The target is pyridoxamine 5'-phosphate oxidase from Nitrososphaerota.

Target sequence: MHKVRFLKKQKILHLATIDSKGMPHLVPVWYKYIGKKFYIGTNTKTSKAKNIAKNNKICFCVDAGVWSPIDGMMGTGRAKLIRDNYKVKKIAGQILLRYFKTLKGKSAKQLLDQTNCVIEITPLKVTSWHY

Starting nanobody, numbered sequentially along the chain: QVQLQESGGGLVQPGGSLRLSCAASGFTFGSLIEYWVRQAPEKGLEWVSTIFVLDGITYYKDSVKGRFTVSRDNAKNTLYLQMNSLKPEDAAQYYCATIAFYRSRFRQYRGQGTQVTVSS

Predicted complex (target, then binder):
Amino acid sequence: MHKVRFLKKQKILHLATIDSKGMPHLVPVWYKYIGKKFYIGTNTKTSKAKNIAKNNKICFCVDAGVWSPIDGMMGTGRAKLIRDNYKVKKIAGQILLRYFKTLKGKSAKQLLDQTNCVIEITPLKVTSWHY
Amino acid sequence: QVQLQESGGGLVQPGGSLRLSCAASGFTFGSLIEYWVRQAPEKGLEWVSTIFVLDGITYYKDSVKGRFTVSRDNAKNTLYLQMNSLKPEDAAQYYCATIAFYRSRFRQYRGQGTQVTVSS
Repeated sequence: MHKVRFLKKQKILHLATIDSKGMPHLVPVWYKYIGKKFYIGTNTKTSKAKNIAKNNKICFCVDAGVWSPIDGMMGTGRAKLIRDNYKVKKIAGQILLRYFKTLKGKSAKQLLDQTNCVIEITPLKVTSWHY
Repeated sequence: QVQLQESGGGLVQPGGSLRLSCAASGFTFGSLIEYWVRQAPEKGLEWVSTIFVLDGITYYKDSVKGRFTVSRDNAKNTLYLQMNSLKPEDAAQYYCATIAFYRSRFRQYRGQGTQVTVSS
């Protein structure tokens, strides 16, 4: 499996963060893989953003689906919150263009307006599978 | 089927020790996070300890830090909780849980639990 090609092709990253009680919180997210890092647009009010603000250790999984061959990649990483509005809107726009043809539509504009934070994930230990 | 089976509970005096085990049986496809929770009668589920499978980073509830140690044996696919200096407030049903990827999604698996009783 070519790791970079796989990560740039897939659409959903499953993100696990740790809450203030040490319990994992799981959420599927849209992402973009750039420069060996994952970028996720979000809002500071979300559980994932609040959890990362207190504990930057995360786990992630990206997979290709349910049919054989079943390819996937999972790992640990460190998360960093980017809150600079200019950077956030720029990065969030780049992420959304993986899922929308343009940012001019109502849905894309609404998501961009709601995005005030970017999660930057640096992967640490990674494993993959191929069935 | 993936199953988690806790063992090692029992009756112990205050100040005593127990070592809980959680063995996976069947197929386990990629664990990311393993953790212990407990439930005393008429109380909600309480988090105890967490371990990241791939890098071994651990977290503990404040009241058990220094007394409890979470670990795993990767070759045996077994999670452990060493509990020392047990107190009456530690008495509970202890459950192990895992978050693992299986067939295109994260799945949570939890055991049936093992009882820890602390009494003189």

The structures and binding effects described here are plausible, but all were computed rather than measured.

## Step 1: G30N

G30N, in the binder's CDR1, left predicted binding essentially unchanged. Glycine had only grazed target M74, whereas asparagine lay against target M74 and W129. Meanwhile, neighbouring binder F29 lost its contacts with target W129 and Y131, so gains and losses may have cancelled. The starting design remained the best so far.

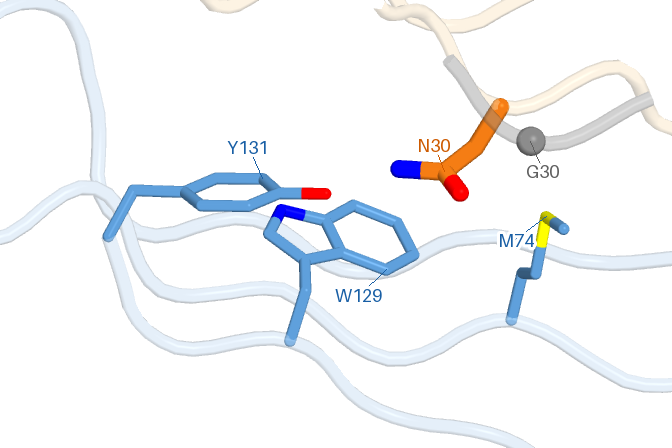
G30N beside target M74, W129 and Y131, with the old side chain in gray, the new one in orange and target residues in blue. Only one of the repeated predictions is pictured each time, with dashes for its possible hydrogen bonds; some don't hold up in repeat predictions, and the text doesn't count them.

## Step 2: D55P

With D55P in CDR2, computed binding went down sharply. The aspartate had hydrogen-bonded to target T76 and rested against target K125. The variant could not be placed reliably, so its contacts were unknown. Proline removes the charge and restricts the backbone, and either change could have unsettled the loop.

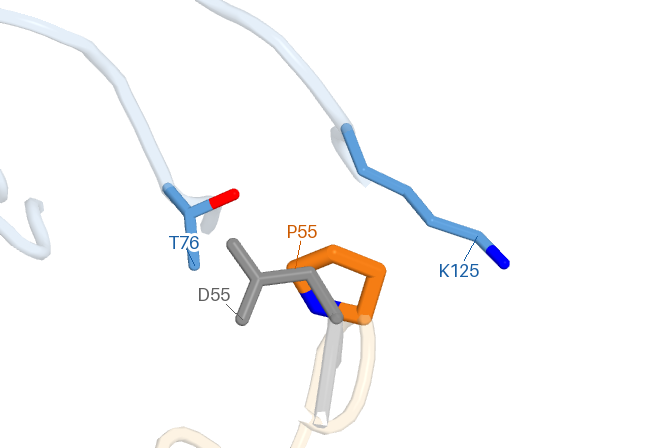
D55P with target T76 and K125.

## Step 3: D55S

D55S ranked lower than the starting design. Serine can form hydrogen bonds, but it is shorter than aspartate and neutral. No dependable model of the complex emerged, although the result suggested that polarity alone was insufficient beside target T76 and K125.

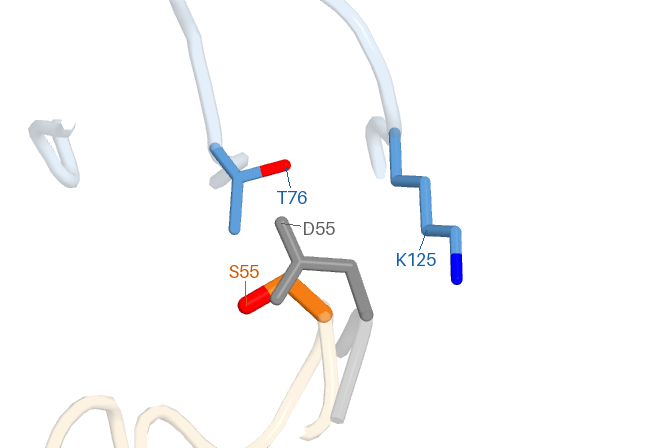
D55S next to target T76 and K125.

## Step 4: D55Y

D55Y was predicted to be severely damaging. A large aromatic ring replaced the compact acid next to target T76 and K125, and the binding geometry became uncertain. Added bulk may have compounded the loss of charge.

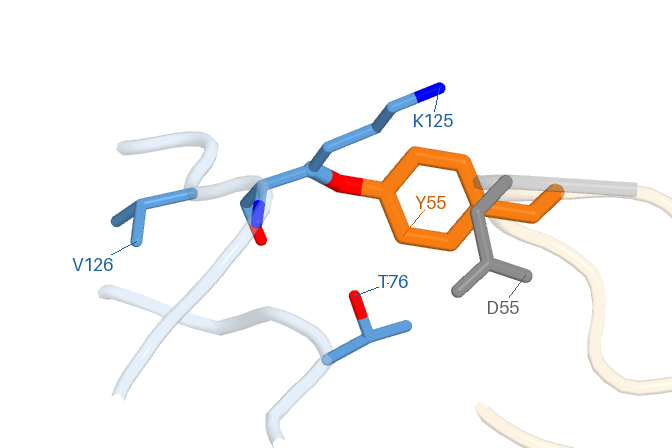
D55Y near target T76, K125 and V126.

## Step 5: L54S/Y59Q

The CDR2 pair L54S/Y59Q greatly underperformed the starting design in silico. Binder L54 had covered target G75 and T127, while binder Y59 had hydrogen-bonded to target N55. Both mutations removed nonpolar surface, a plausible cost, but the variant had no trustworthy structure and neither mutation could be blamed individually.

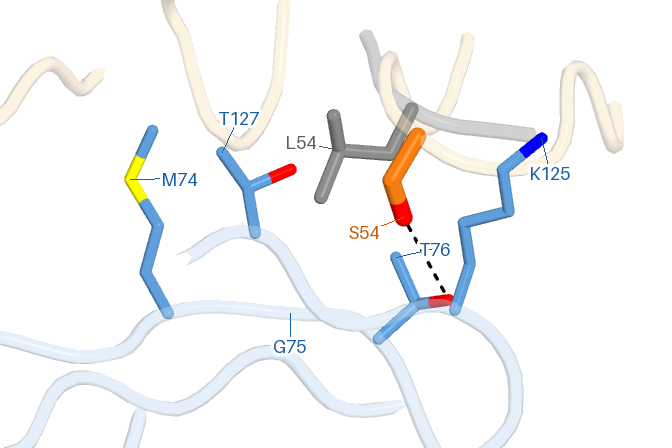
L54S among target M74, G75, T76, K125 and T127.

## Step 6: F29S

In CDR1, F29S was predicted to be tolerated, ranking about level with the start. Phenylalanine had touched target W129 and Y131, whereas serine reached only W129. Binder I99 also lost contact with target L26, and binder S104 lost its hydrogen bond to target D63. The ring thus appeared dispensable, but the mutation was not kept.

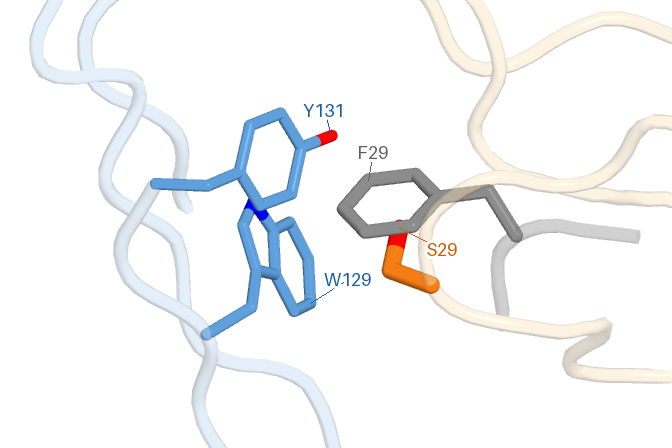
F29S beside target W129 and Y131.

## Step 7: D55L

Predicted binding was reduced by D55L. Leucine resembles aspartate in its branched shape, but its side chain can neither hydrogen-bond nor complement a nearby lysine. Although no reliable complex was available, the ranking suggested that shape alone did not satisfy this CDR2 position.

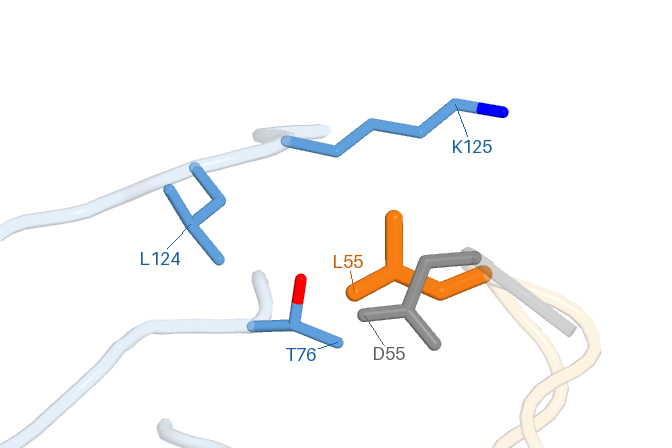
D55L with target T76, L124 and K125.

## Step 8: F29I

F29I made no appreciable difference to computed binding and was not carried forward. Isoleucine met target W129 and Y131, as phenylalanine had. Aromatic, aliphatic and small polar residues had now performed alike here, showing that a position can touch the target and still be permissive.

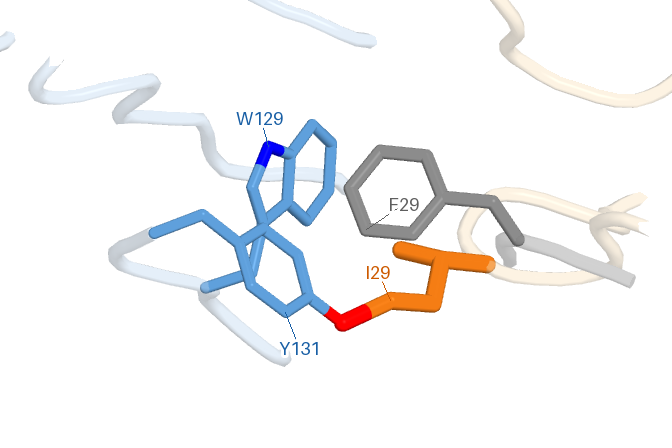
F29I next to target W129 and Y131.

## Step 9: I33D/F101L

I33D/F101L, spanning CDR1 and CDR3, ranked far lower than the start. Binder I33 had sat against target P24 and C59, and binder F101 against target C61, D63 and W129. The variant's own placement was unresolved. Burying a charge at the nonpolar site of I33 was a likely penalty, but its effect could not be separated from that of F101L.

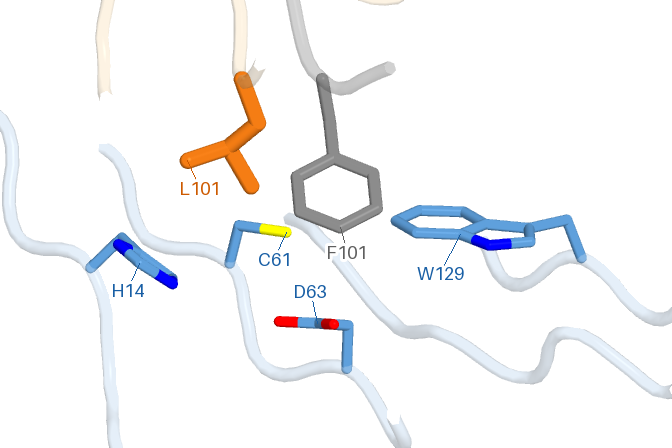
F101L, with the variant laid onto the earlier design's pose, near target H14, C61, D63 and W129.

## Step 10: L54W/F106L

Computed binding went down with L54W/F106L. In CDR2, L54 had contacted target G75 and T127, and in CDR3, F106 had nestled against target H14, L26 and C61. Tryptophan may have crowded the first site, or leucine may have underfilled the second. With two mutations and no convincing model, the cause stayed open.

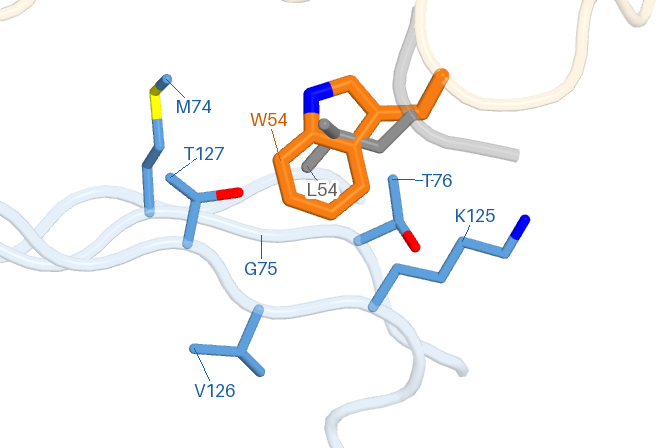
L54W among target M74, G75, T76, K125, V126 and T127.

## Step 11: F101S

F101S in CDR3 improved predicted binding and gave a new best design so far. Phenylalanine had pressed a nonpolar ring against the charged target D63. Serine hydrogen-bonded to that residue and still touched target W129, so a small hydroxyl-bearing side chain probably suited the site better.

Nearby contacts shifted too: binder R103 and S104 gained hydrogen bonds to the backbone of target V66 and A64, respectively. The bonds from binder S104 to target D63 and from binder D55 to target T76 disappeared. The latter loss suggested that the value of D55 did not rest on that bond alone.

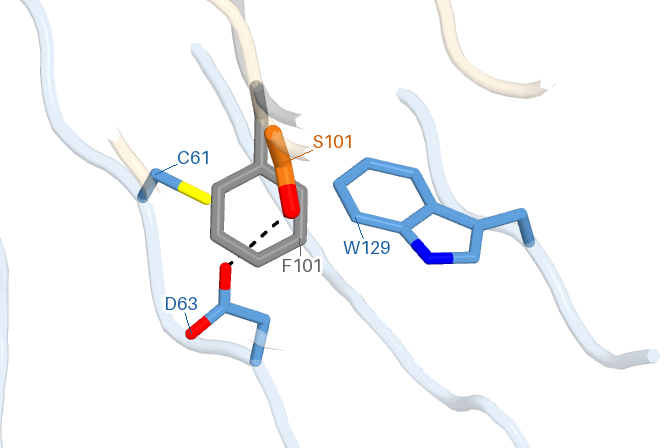
F101S with target C61, D63 and W129.

## Step 12: I99M

Added to F101S, the CDR3 mutation I99M ranked higher and was kept. Isoleucine had contacted target P24 and L26, and methionine reached target H25 as well. Its longer, flexible side chain may have fitted this strand more closely. A few contacts were lost elsewhere, including that of binder Y35 with target M23 and a main-chain hydrogen bond between binder S104 and target G65.

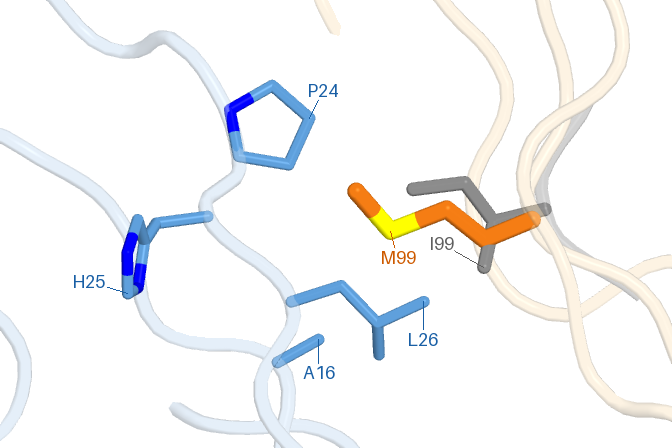
I99M beside target A16, P24, H25 and L26.

## Step 13: D55K/I57L

Against the best design so far, now I99M/F101S, the CDR2 pair D55K/I57L greatly reduced predicted binding. Binder D55 had lain against target T76 and K125, and binder I57 against target K57. The new contacts could not be established. Repulsion between the introduced lysine and the target's lysines would fit the earlier preference for aspartate, though I57L may also have contributed.

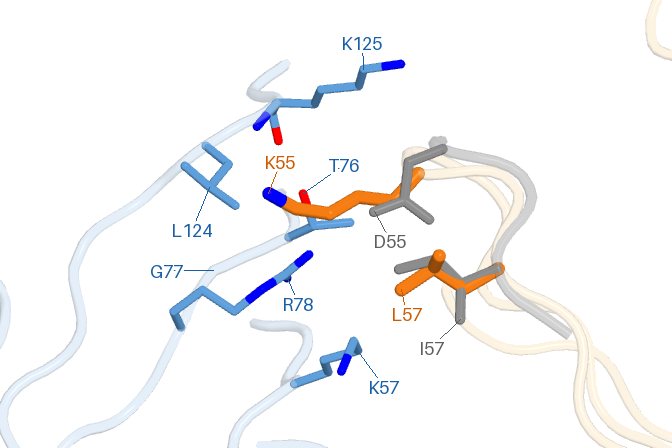
D55K/I57L, laid onto the earlier design's pose, near target K57, T76, R78 and K125.

## Step 14: R103I

R103I in CDR3 underperformed in silico and was dropped. Arginine had leaned on target W67, whereas isoleucine touched target V66 instead, and binder L54 lost contact with target M74. Arginine's flat, charged tip often pairs well with aromatic rings, which may explain why a short aliphatic side chain was a poorer match for this target loop.

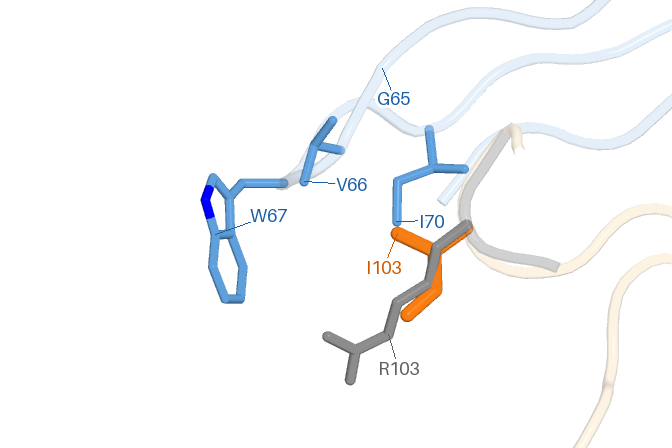
R103I with target G65, V66, W67 and I70.

## Step 15: F106Y

F106Y added a single hydroxyl to CDR3, and computed binding fell steeply. Tyrosine retained the contacts with target H14 and L26 but lost the one with target C61. Binder S101 also parted from target W129, while binder L32 exchanged target G75 for C61. The site probably had little room for the hydroxyl, or no partner to compensate for burying it.

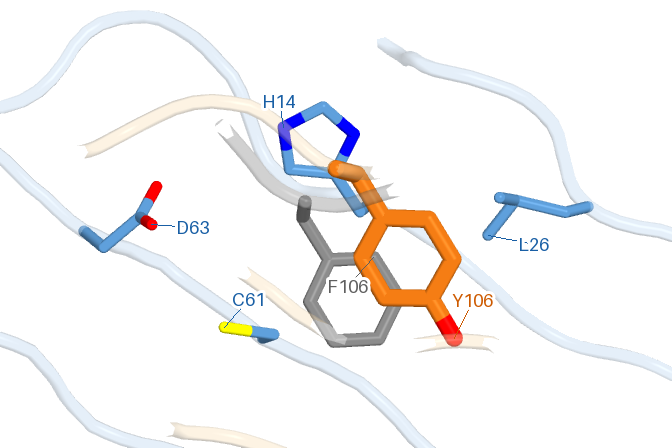
F106Y among target H14, L26, C61 and D63.

## Step 16: M99P/R105D

The CDR3 pair M99P/R105D was predicted to be highly damaging. Binder M99 had stretched along target P24, H25 and L26, while binder R105 had only brushed target D63. Proline could have removed packing and distorted the loop, and aspartate could have been repelled by D63. The variant gave no credible complex in which to examine either idea.

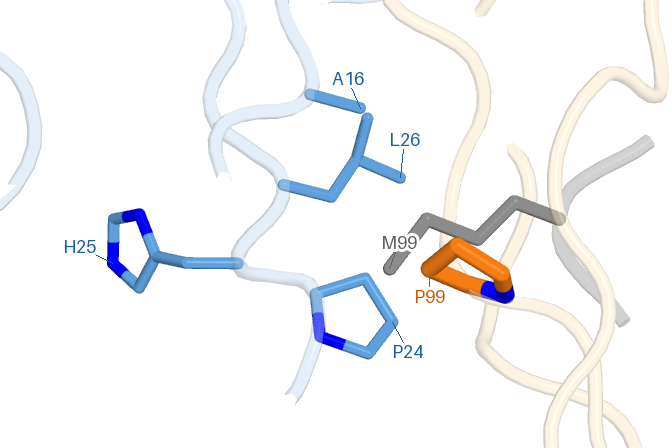
M99P, with the variant laid onto the earlier design's pose, beside target A16, P24, H25 and L26.

## Step 17: I57T/S104G

I57T/S104G outperformed the best design so far in silico, and both mutations were retained. In CDR2, threonine hydrogen-bonded to target K57, which isoleucine had merely touched. Binder D55 gained a salt bridge to the same lysine and left target K125.

In CDR3, serine had contacted target D63, A64 and G65, hydrogen-bonding to the backbone of the last two. Glycine made a main-chain hydrogen bond with G65, while binder S101 gained packing against target D63 and binder R103 against target V66. Better polar pairing, a more pliable loop or both could explain the gain, since neither mutation was tested alone.

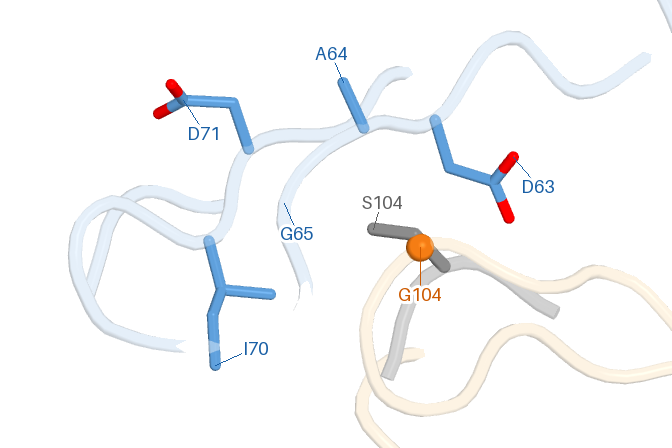
S104G near target D63, A64, G65, I70 and D71.

## The resulting design

The best design overall carried I57T/I99M/F101S/S104G and ranked far higher than the start.

Final sequence: QVQLQESGGGLVQPGGSLRLSCAASGFTFGSLIEYWVRQAPEKGLEWVSTIFVLDGTTYYKDSVKGRFTVSRDNAKNTLYLQMNSLKPEDAAQYYCATMASYRGRFRQYRGQGTQVTVSS

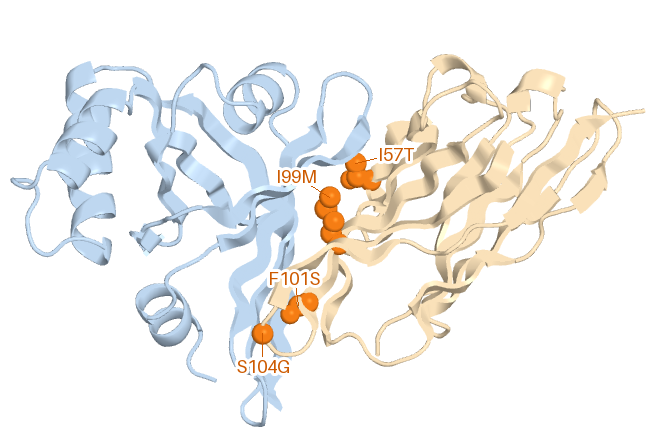
The whole final complex, with the target in pale blue, the binder in pale orange and the side chains that differ from the start as orange spheres.

The predictions favored nonpolar packing on the target's strands. The clearest case was phenylalanine at binder position 106, against target H14, L26 and C61, and methionine was preferred to isoleucine at 99, against target P24 and L26. Binder I33, L54 and Y59 also seemed worth preserving, although they were changed only in pairs. Binder L32, Y35, W47, T50 and F52 contributed modelled contacts but were never varied, while positions 29 and 30 tolerated the mutations tried.

Around that packing, the predictions favored polar partners: aspartate at binder position 55 near target K57 and T76, serine at 101 beside target D63, and arginine at 103 against target W67. Threonine at 57 and glycine at 104 were favored as a pair. The predictions argued against replacing binder D55, adding a hydroxyl at 106 or putting isoleucine at 103. With less certainty, because the mutations came in pairs, they also argued against an acid at 33 or 105, a much smaller or larger residue at 54, and proline at 99.